The target is a bacterial DinB-like domain-containing protein.

Target sequence: MDLKEFFLKQKEAIRGRTRQVTQLIRTEHMNWRPEKDALSVGEMLRHLWHSEEGVRRVALKGDFSYYEKRIPLGLRAVFGTPGPLEEELNQLERVHSETLAAVANFPPELWDEVRVREELGFRRKVAVILLGINEHEIHHRAQLMTYLRILGTPVPEAVARR

Starting minibinder: MKMSSEELLKEFKSVFRKVKRSDGADEDATAELRELVVEILESKDEDLKKEAREFINDQSFEDMIIILIVLFSALKEVKKRKKKK

Here is the predicted structure of the unmutated complex.
């Protein structure tokens, strides 16, 4: 199994477990946050798909403009106020599908290319940037599971293990 | 200059970790980080700039998404100030 095939299979497996968590989210959860300086449930959903969309562009195209264009709004405002739950979940699915397709079509020889933005200290291989998408989703999925437990919503044991 | 390079780097790292930990939800820390990055970018101390870049590059990528926005905001401000001079 080559690196591209491994990544695509890993991303599908990670998203499958993410769906098990997000299916437990209800509309009344969307504005809840554990403290003032934390993302709300809805902000976290929105953060996940915006981040994947931006990171994909950096990895596959060396294109930082997704972040560059959002500078005037501040970090919380950069991704905007969450929409309805269904709309945020639809964006999660759209961006996931687009990343799978884009990576499937990406030349395998370019996985060792280094994306550089020297004035920012950014220097990482395409492979590392892409794997960061999967790492990021696992990280926030764990936070969402914790949020749901605090809110009294049971989280399936199979998802909690990862 | 109010801070030495060593003090500026230490404060930059401290505030950077605050912004990361909050995923950017701590707006005061985020604004402070932007100001510290502007000060570092404008410094004549090339070792300070190198150390800040190395620190940023050593962070896990999953948390750099939010930090990239802060870095781009600071970079744009520095470029604007240079055009006025």

Every structure and binding outcome here comes from a prediction model, and none has been measured.

## Mutant 1

We begin with the binder substitutions D23H/T30Y, and the mutant is predicted to bind worse than the starting design, our template. In a loop, H23 keeps the aspartate's contact with target L39 and adds H140. On helix 2, the bulkier Y30 rests against target G74 instead of L75. The contacts don't show which change is costly.

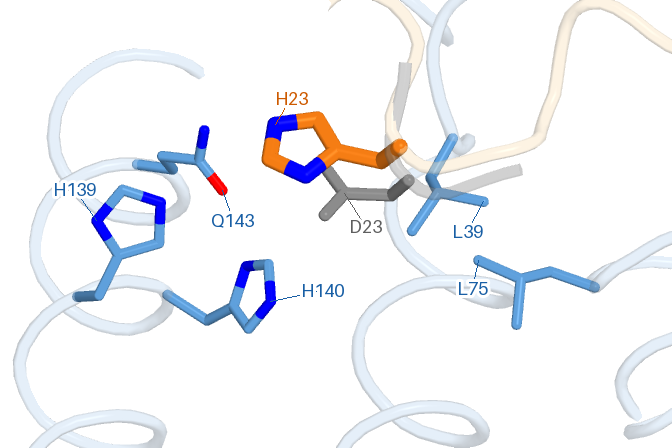
D23H near target L39 and H140, with the old side chain gray, the new one orange and target residues blue. Each close-up shows one of several predicted models, with close polar atoms joined by dashes; the description keeps to bonds found in a majority of the models.

## Mutant 2

With D23N/D26E/F72Y, predicted affinity falls. N23 still touches target L39, and E26, like the aspartate it replaces, sits near the negative charge of target D37. On helix 4, Y72 keeps most of the phenylalanine's packing and hydrogen-bonds to target R117. Smaller contacts slip elsewhere, including binder I69 against target Y67, but no single cause stands out.

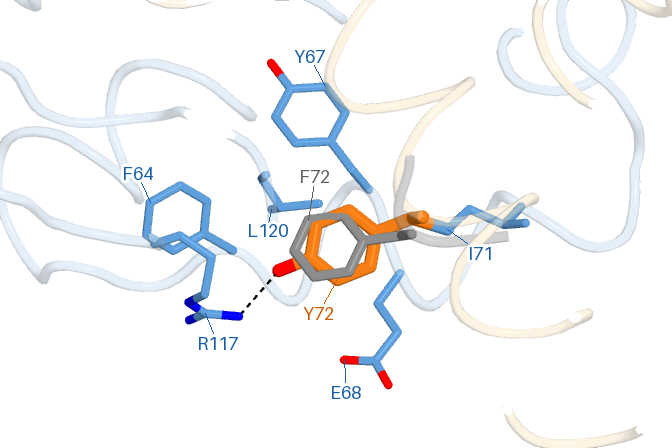
F72Y among target F64, E68, I71, R117 and L120.

## Mutant 3

I69L, on helix 4, scores level with the template. The isoleucine lies against a hydrophobic patch of target Y67, L75, V78 and F79. Leucine, branched differently, keeps only Y67 and V78, so this patch seems to tolerate a looser fit. We keep isoleucine.

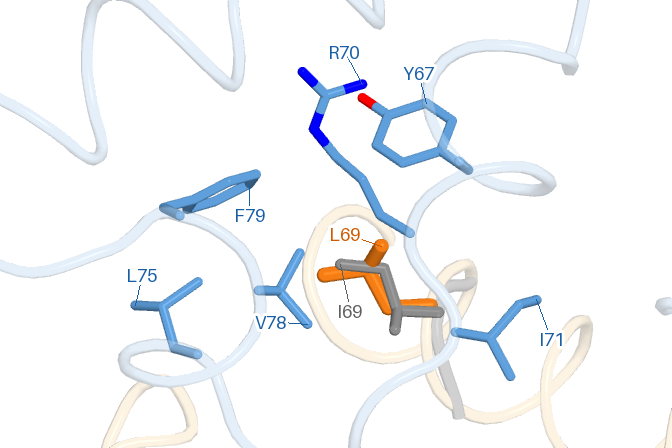
I69L beside target Y67, L75, V78 and F79.

## Mutant 4

Next comes I69F/L75H, and predicted affinity is about the same. The larger F69 moves over to target I71 and G74, retaining L75. Further along helix 4, binder H75 still packs against target E119 and adds a hydrogen bond to its backbone. Neither substitution is carried forward.

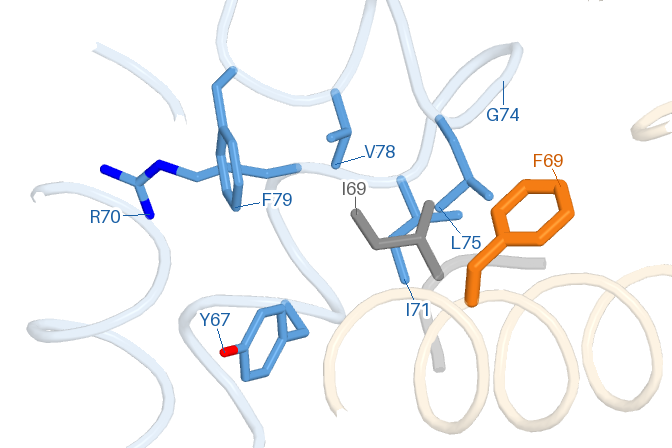
I69F with target Y67, I71, G74, L75 and F79.

## Mutant 5

A25Q/I66Y is about as likely to bind as the template, by the model. Q25 extends the alanine's loop contacts to target L39 and hydrogen-bonds to R76, which the binder backbone already did. Y66 keeps the isoleucine's packing on target H47 and L75 and adds a hydrogen bond to H47. Extra polar contacts need not pay, perhaps because they replace bonds to water.

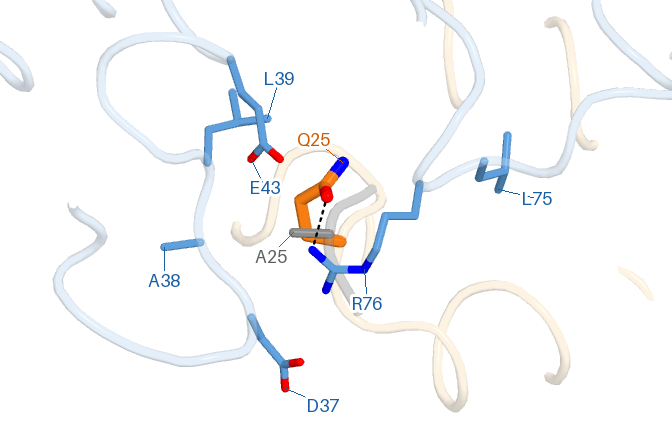
A25Q near target D37, A38, L39 and R76.

## Mutant 6

D23G/L71D scores below the template. Glycine leaves position 23 only grazing target L39. On helix 4, D71 gives up the leucine's packing against target L120, and the binder shifts, bringing its L41, R53 and I56 onto that residue. A charge beside this hydrophobic spot may be unwelcome, though the glycine could equally be responsible.

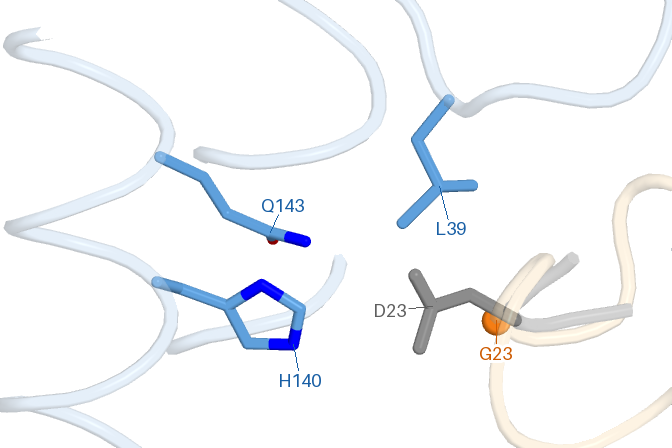
D23G near target L39, H140 and Q143.

## Mutant 7

For V19A/D26N/F61L, predicted affinity holds steady. Position 19, on helix 1, has no lasting target contact either way. N26 replaces a like-charge pairing with a hydrogen bond to target D37. In the loop before helix 4, L61 leaves the ring's contacts with target V55, F122, R124 and I129 and touches G132. That aromatic ring may be less essential than it looks.

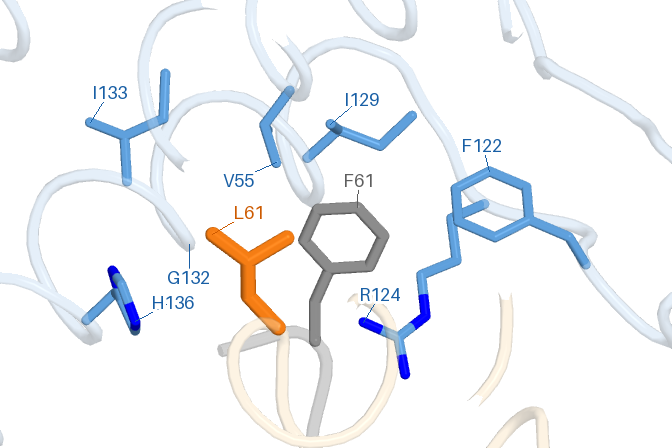
F61L among target V55, F122, R124, I129 and G132.

## Mutant 8

N57Q/I65D is predicted to bind better. On helix 3, Q57 keeps the asparagine's hydrogen bonds to target R123 and R124, and its longer side chain now packs against R123. On helix 4, D65 gives up the isoleucine's contacts with target V55 and H136, stays against Y67 and hydrogen-bonds to S51. A short polar group plausibly suits that serine, but we cannot divide the credit. This becomes the template.

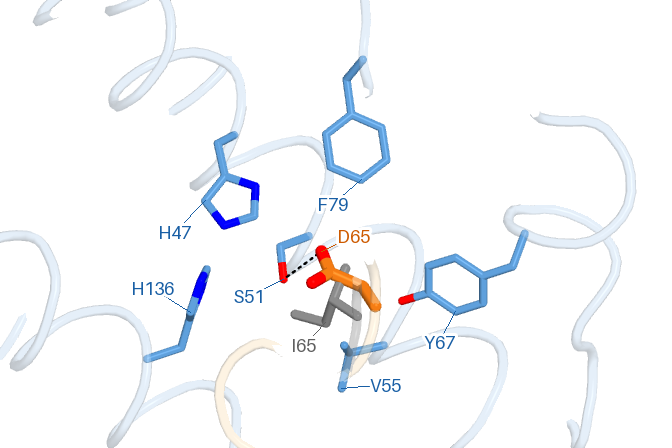
I65D among target S51, V55, Y67 and H136.

## Mutant 9

L41D/E62Q/D65E is less likely to bind than the new template, by the model. D41, on helix 2, loses the leucine's faint contact with target E119. In the loop, Q62 still touches target H139 but loses the glutamate's hydrogen bond to it. The longer E65 hydrogen-bonds to target H47 and Y67 as well as S51, yet these additions do not rescue the combination.

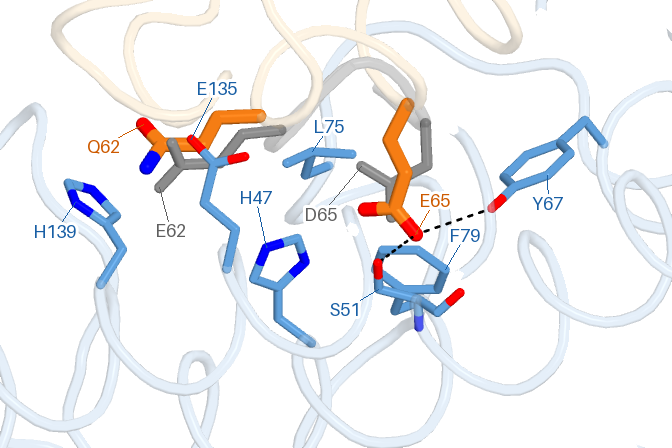
D65E and E62Q with target H47, S51, Y67 and H139.

## Mutant 10

D26E/Q59R leaves predicted affinity essentially unchanged. E26 still places a negative charge near target D37. Loop residue 59 hydrogen-bonds to target R124 through its backbone, which arginine does just as glutamine did. The template stays.

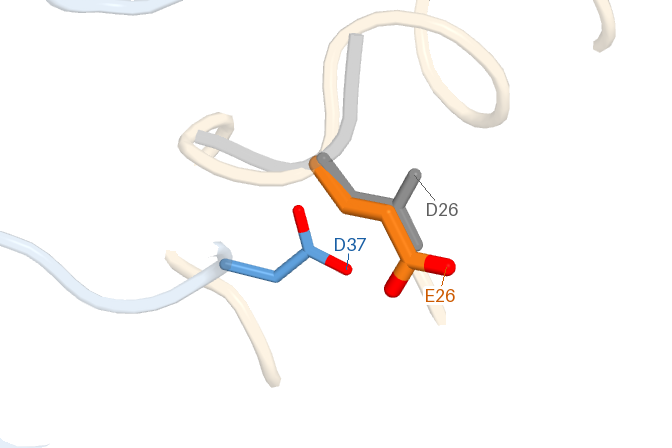
D26E beside target D37.

## Mutant 11

D26E/E62Q also scores alongside the template. E26 behaves as before, while Q62 trades the hydrogen bond to target H139 for packing across E135, H136 and H139. Since E62Q is tolerated here, suspicion in mutant 9 moves toward L41D or D65E.

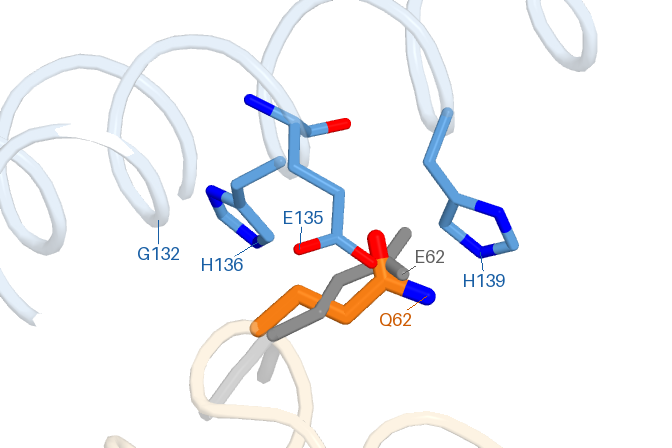
E62Q near target E135, H136 and H139.

## Mutant 12

With R34I/M64D/L71G, predicted affinity rises. Neither R34 nor M64 had a lasting target contact. Now I34, on helix 2, packs against target L73, and D64, on helix 4, lies against target F122 and forms a salt bridge with R124. G71 all but abandons target L120, while binder S60 gains a hydrogen bond to target E135. The hydrophobic match and the charge pair are both plausible contributors, and all three substitutions enter the template.

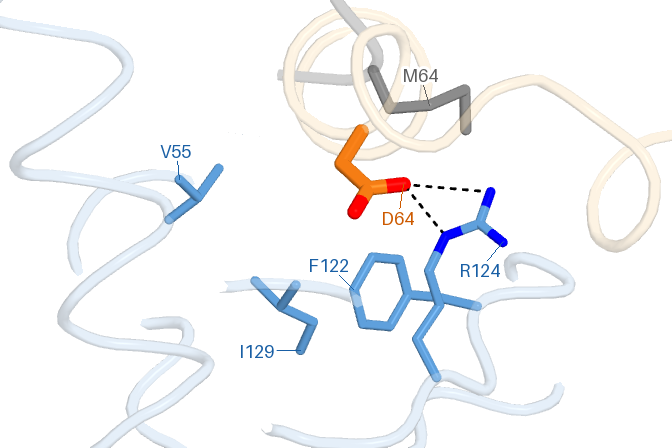
M64D beside target F122 and R124.

## Mutant 13

S60P/E62S is predicted to bind about as well as that template. Proline loses the serine's hydrogen bond to target E135. S62 no longer reaches target H139, but it also removes a negative charge near E135. These loop changes may offset each other, and we keep neither.

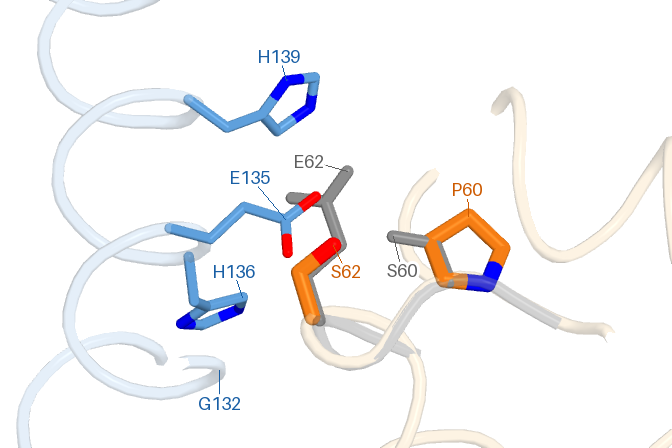
E62S and S60P near target E135, H136 and H139.

## Mutant 14

Predicted affinity is lower for I66W/I67M/F72N, all on helix 4. W66 gains contact with target L75, and M67, like the isoleucine, only brushes the target. N72 hydrogen-bonds to target R117 and still touches E68, but loses the ring's packing on F64, Y67 and L120. Vacating that largely hydrophobic site is the likeliest cost, though it is not tested alone.

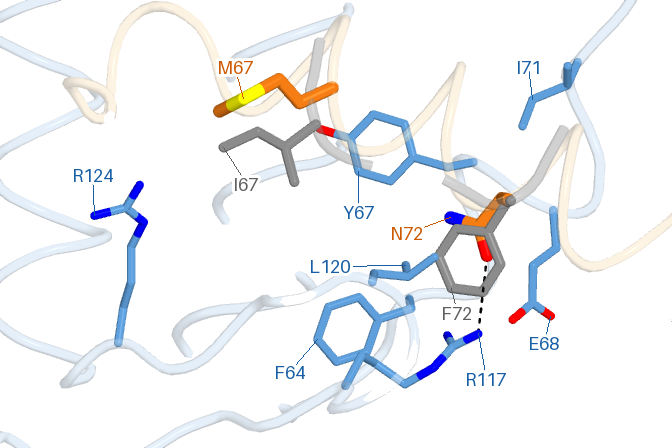
F72N and I67M with target F64, Y67, R117, L120 and R124.

## Mutant 15

T30S/F72Y scores about the same as the template and is set aside. S30 touches target L75, where threonine only skimmed G74. Y72 keeps a ring against target F64, Y67 and L120, and its hydroxyl can supply the hydrogen bond to R117. With both F72Y and D26E now tolerated in later templates, D23N becomes the main suspect in mutant 2.

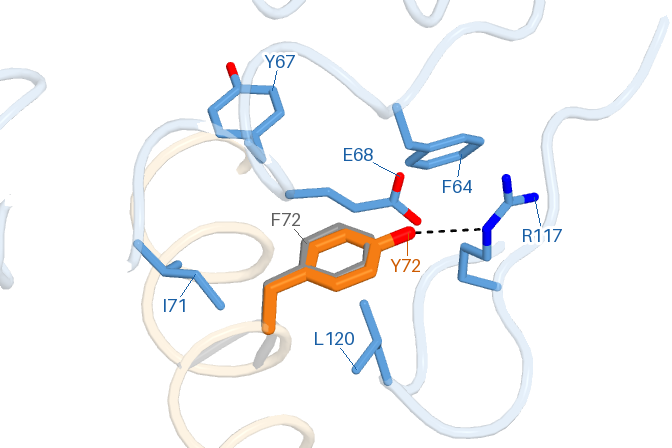
F72Y among target F64, Y67, I71, R117 and L120.

## Mutant 16

The single substitution F61P scores above the template. By now the phenylalanine packs only against target R124 and V128. Proline keeps both and adds G132, while binder Q57 gains a hydrogen bond to the backbone of target G121. Proline restricts its own backbone, so it may hold this loop in a shape that suits the target. We carry it forward.

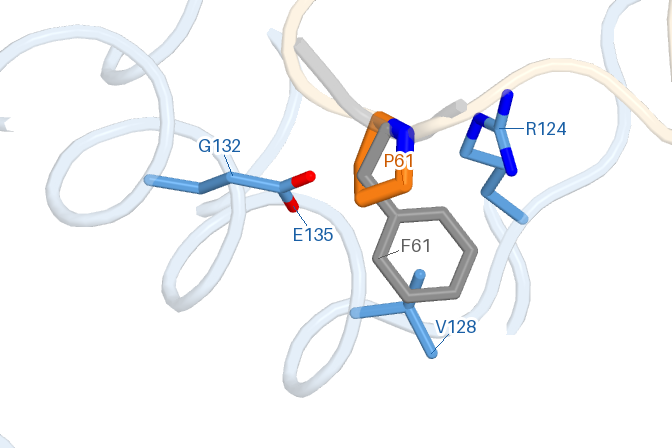
F61P beside target R124, V128 and G132.

## Mutant 17

D26N/E51S makes no appreciable difference to predicted affinity. N26 again swaps the like-charge pairing with target D37 for a hydrogen bond, and position 51, on helix 3, stays off the interface. That apparent repulsion seems to cost little, so the template stands.

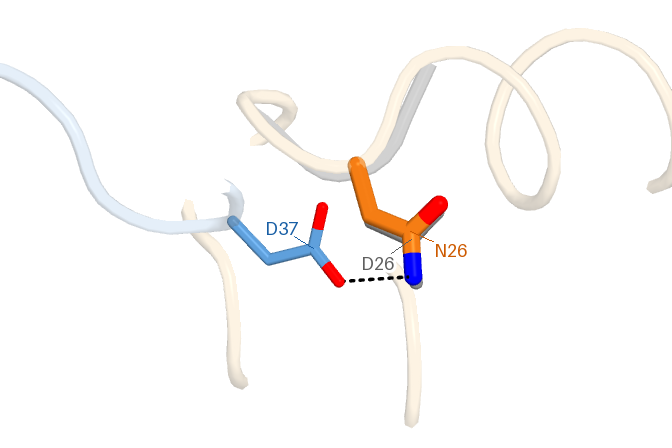
D26N beside target D37.

## Mutant 18

I34D/Q59F/D64E is predicted to bind worse. D34 still touches target L73, now setting a charge against a hydrophobic side chain. F59 loses the backbone hydrogen bond to target R124. E64 preserves the salt bridge to R124, but binder P61 slips off that arginine and S60 loses its bond to target E135. A disturbed loop or the mismatch at L73 could explain the drop.

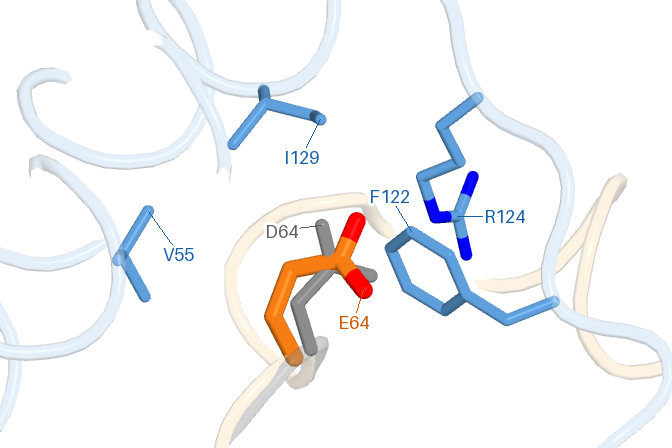
D64E beside target F122 and R124.

## What the target asks for

The best design is mutant 16, carrying R34I/N57Q/F61P/M64D/I65D/L71G, and its predicted affinity is far higher than that of the starting design.

Final minibinder: MKMSSEELLKEFKSVFRKVKRSDGADEDATAELIELVVEILESKDEDLKKEAREFIQDQSPEDDDIILIVGFSALKEVKKRKKKK

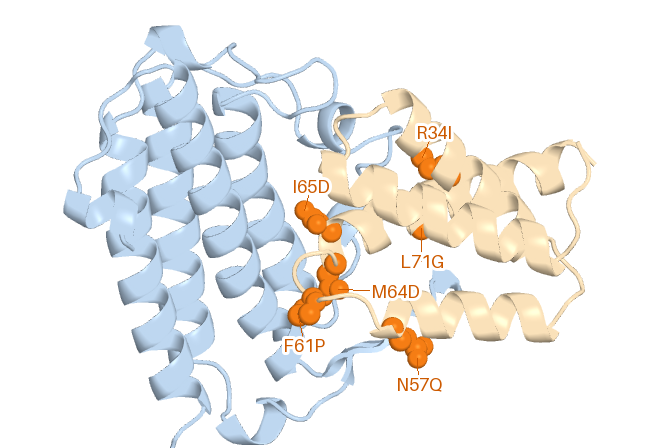
The final complex, with the target pale blue, the binder pale orange and side chains that differ from the start as orange spheres.

The predictions favor an interface built on helix 4 and the loop before it. They prefer an aromatic ring at binder position 72, against target F64, Y67 and L120, and accept several hydrophobic side chains at 69, beside target Y67 and L75. Proline at 61, against target R124 and V128, is the only gain traced to a single substitution.

Around these, the favored design has aspartate at 64 pairing with target R124, aspartate at 65 bonding to target S51, glutamine at 57 along target R123 and isoleucine at 34 against target L73. Each arrived with other changes, so its own contribution is uncertain. Positions 26 and 62 are forgiving, and 71 can do without a side chain.

The predictions argue for caution in replacing binder D23, which finally hydrogen-bonds to target Q143, removing the ring at 72, putting aspartate at 34, 41 or 71, placing phenylalanine at 59, or lengthening the acids at 64 and 65. All appear in lower-scoring combinations, although none is tested alone.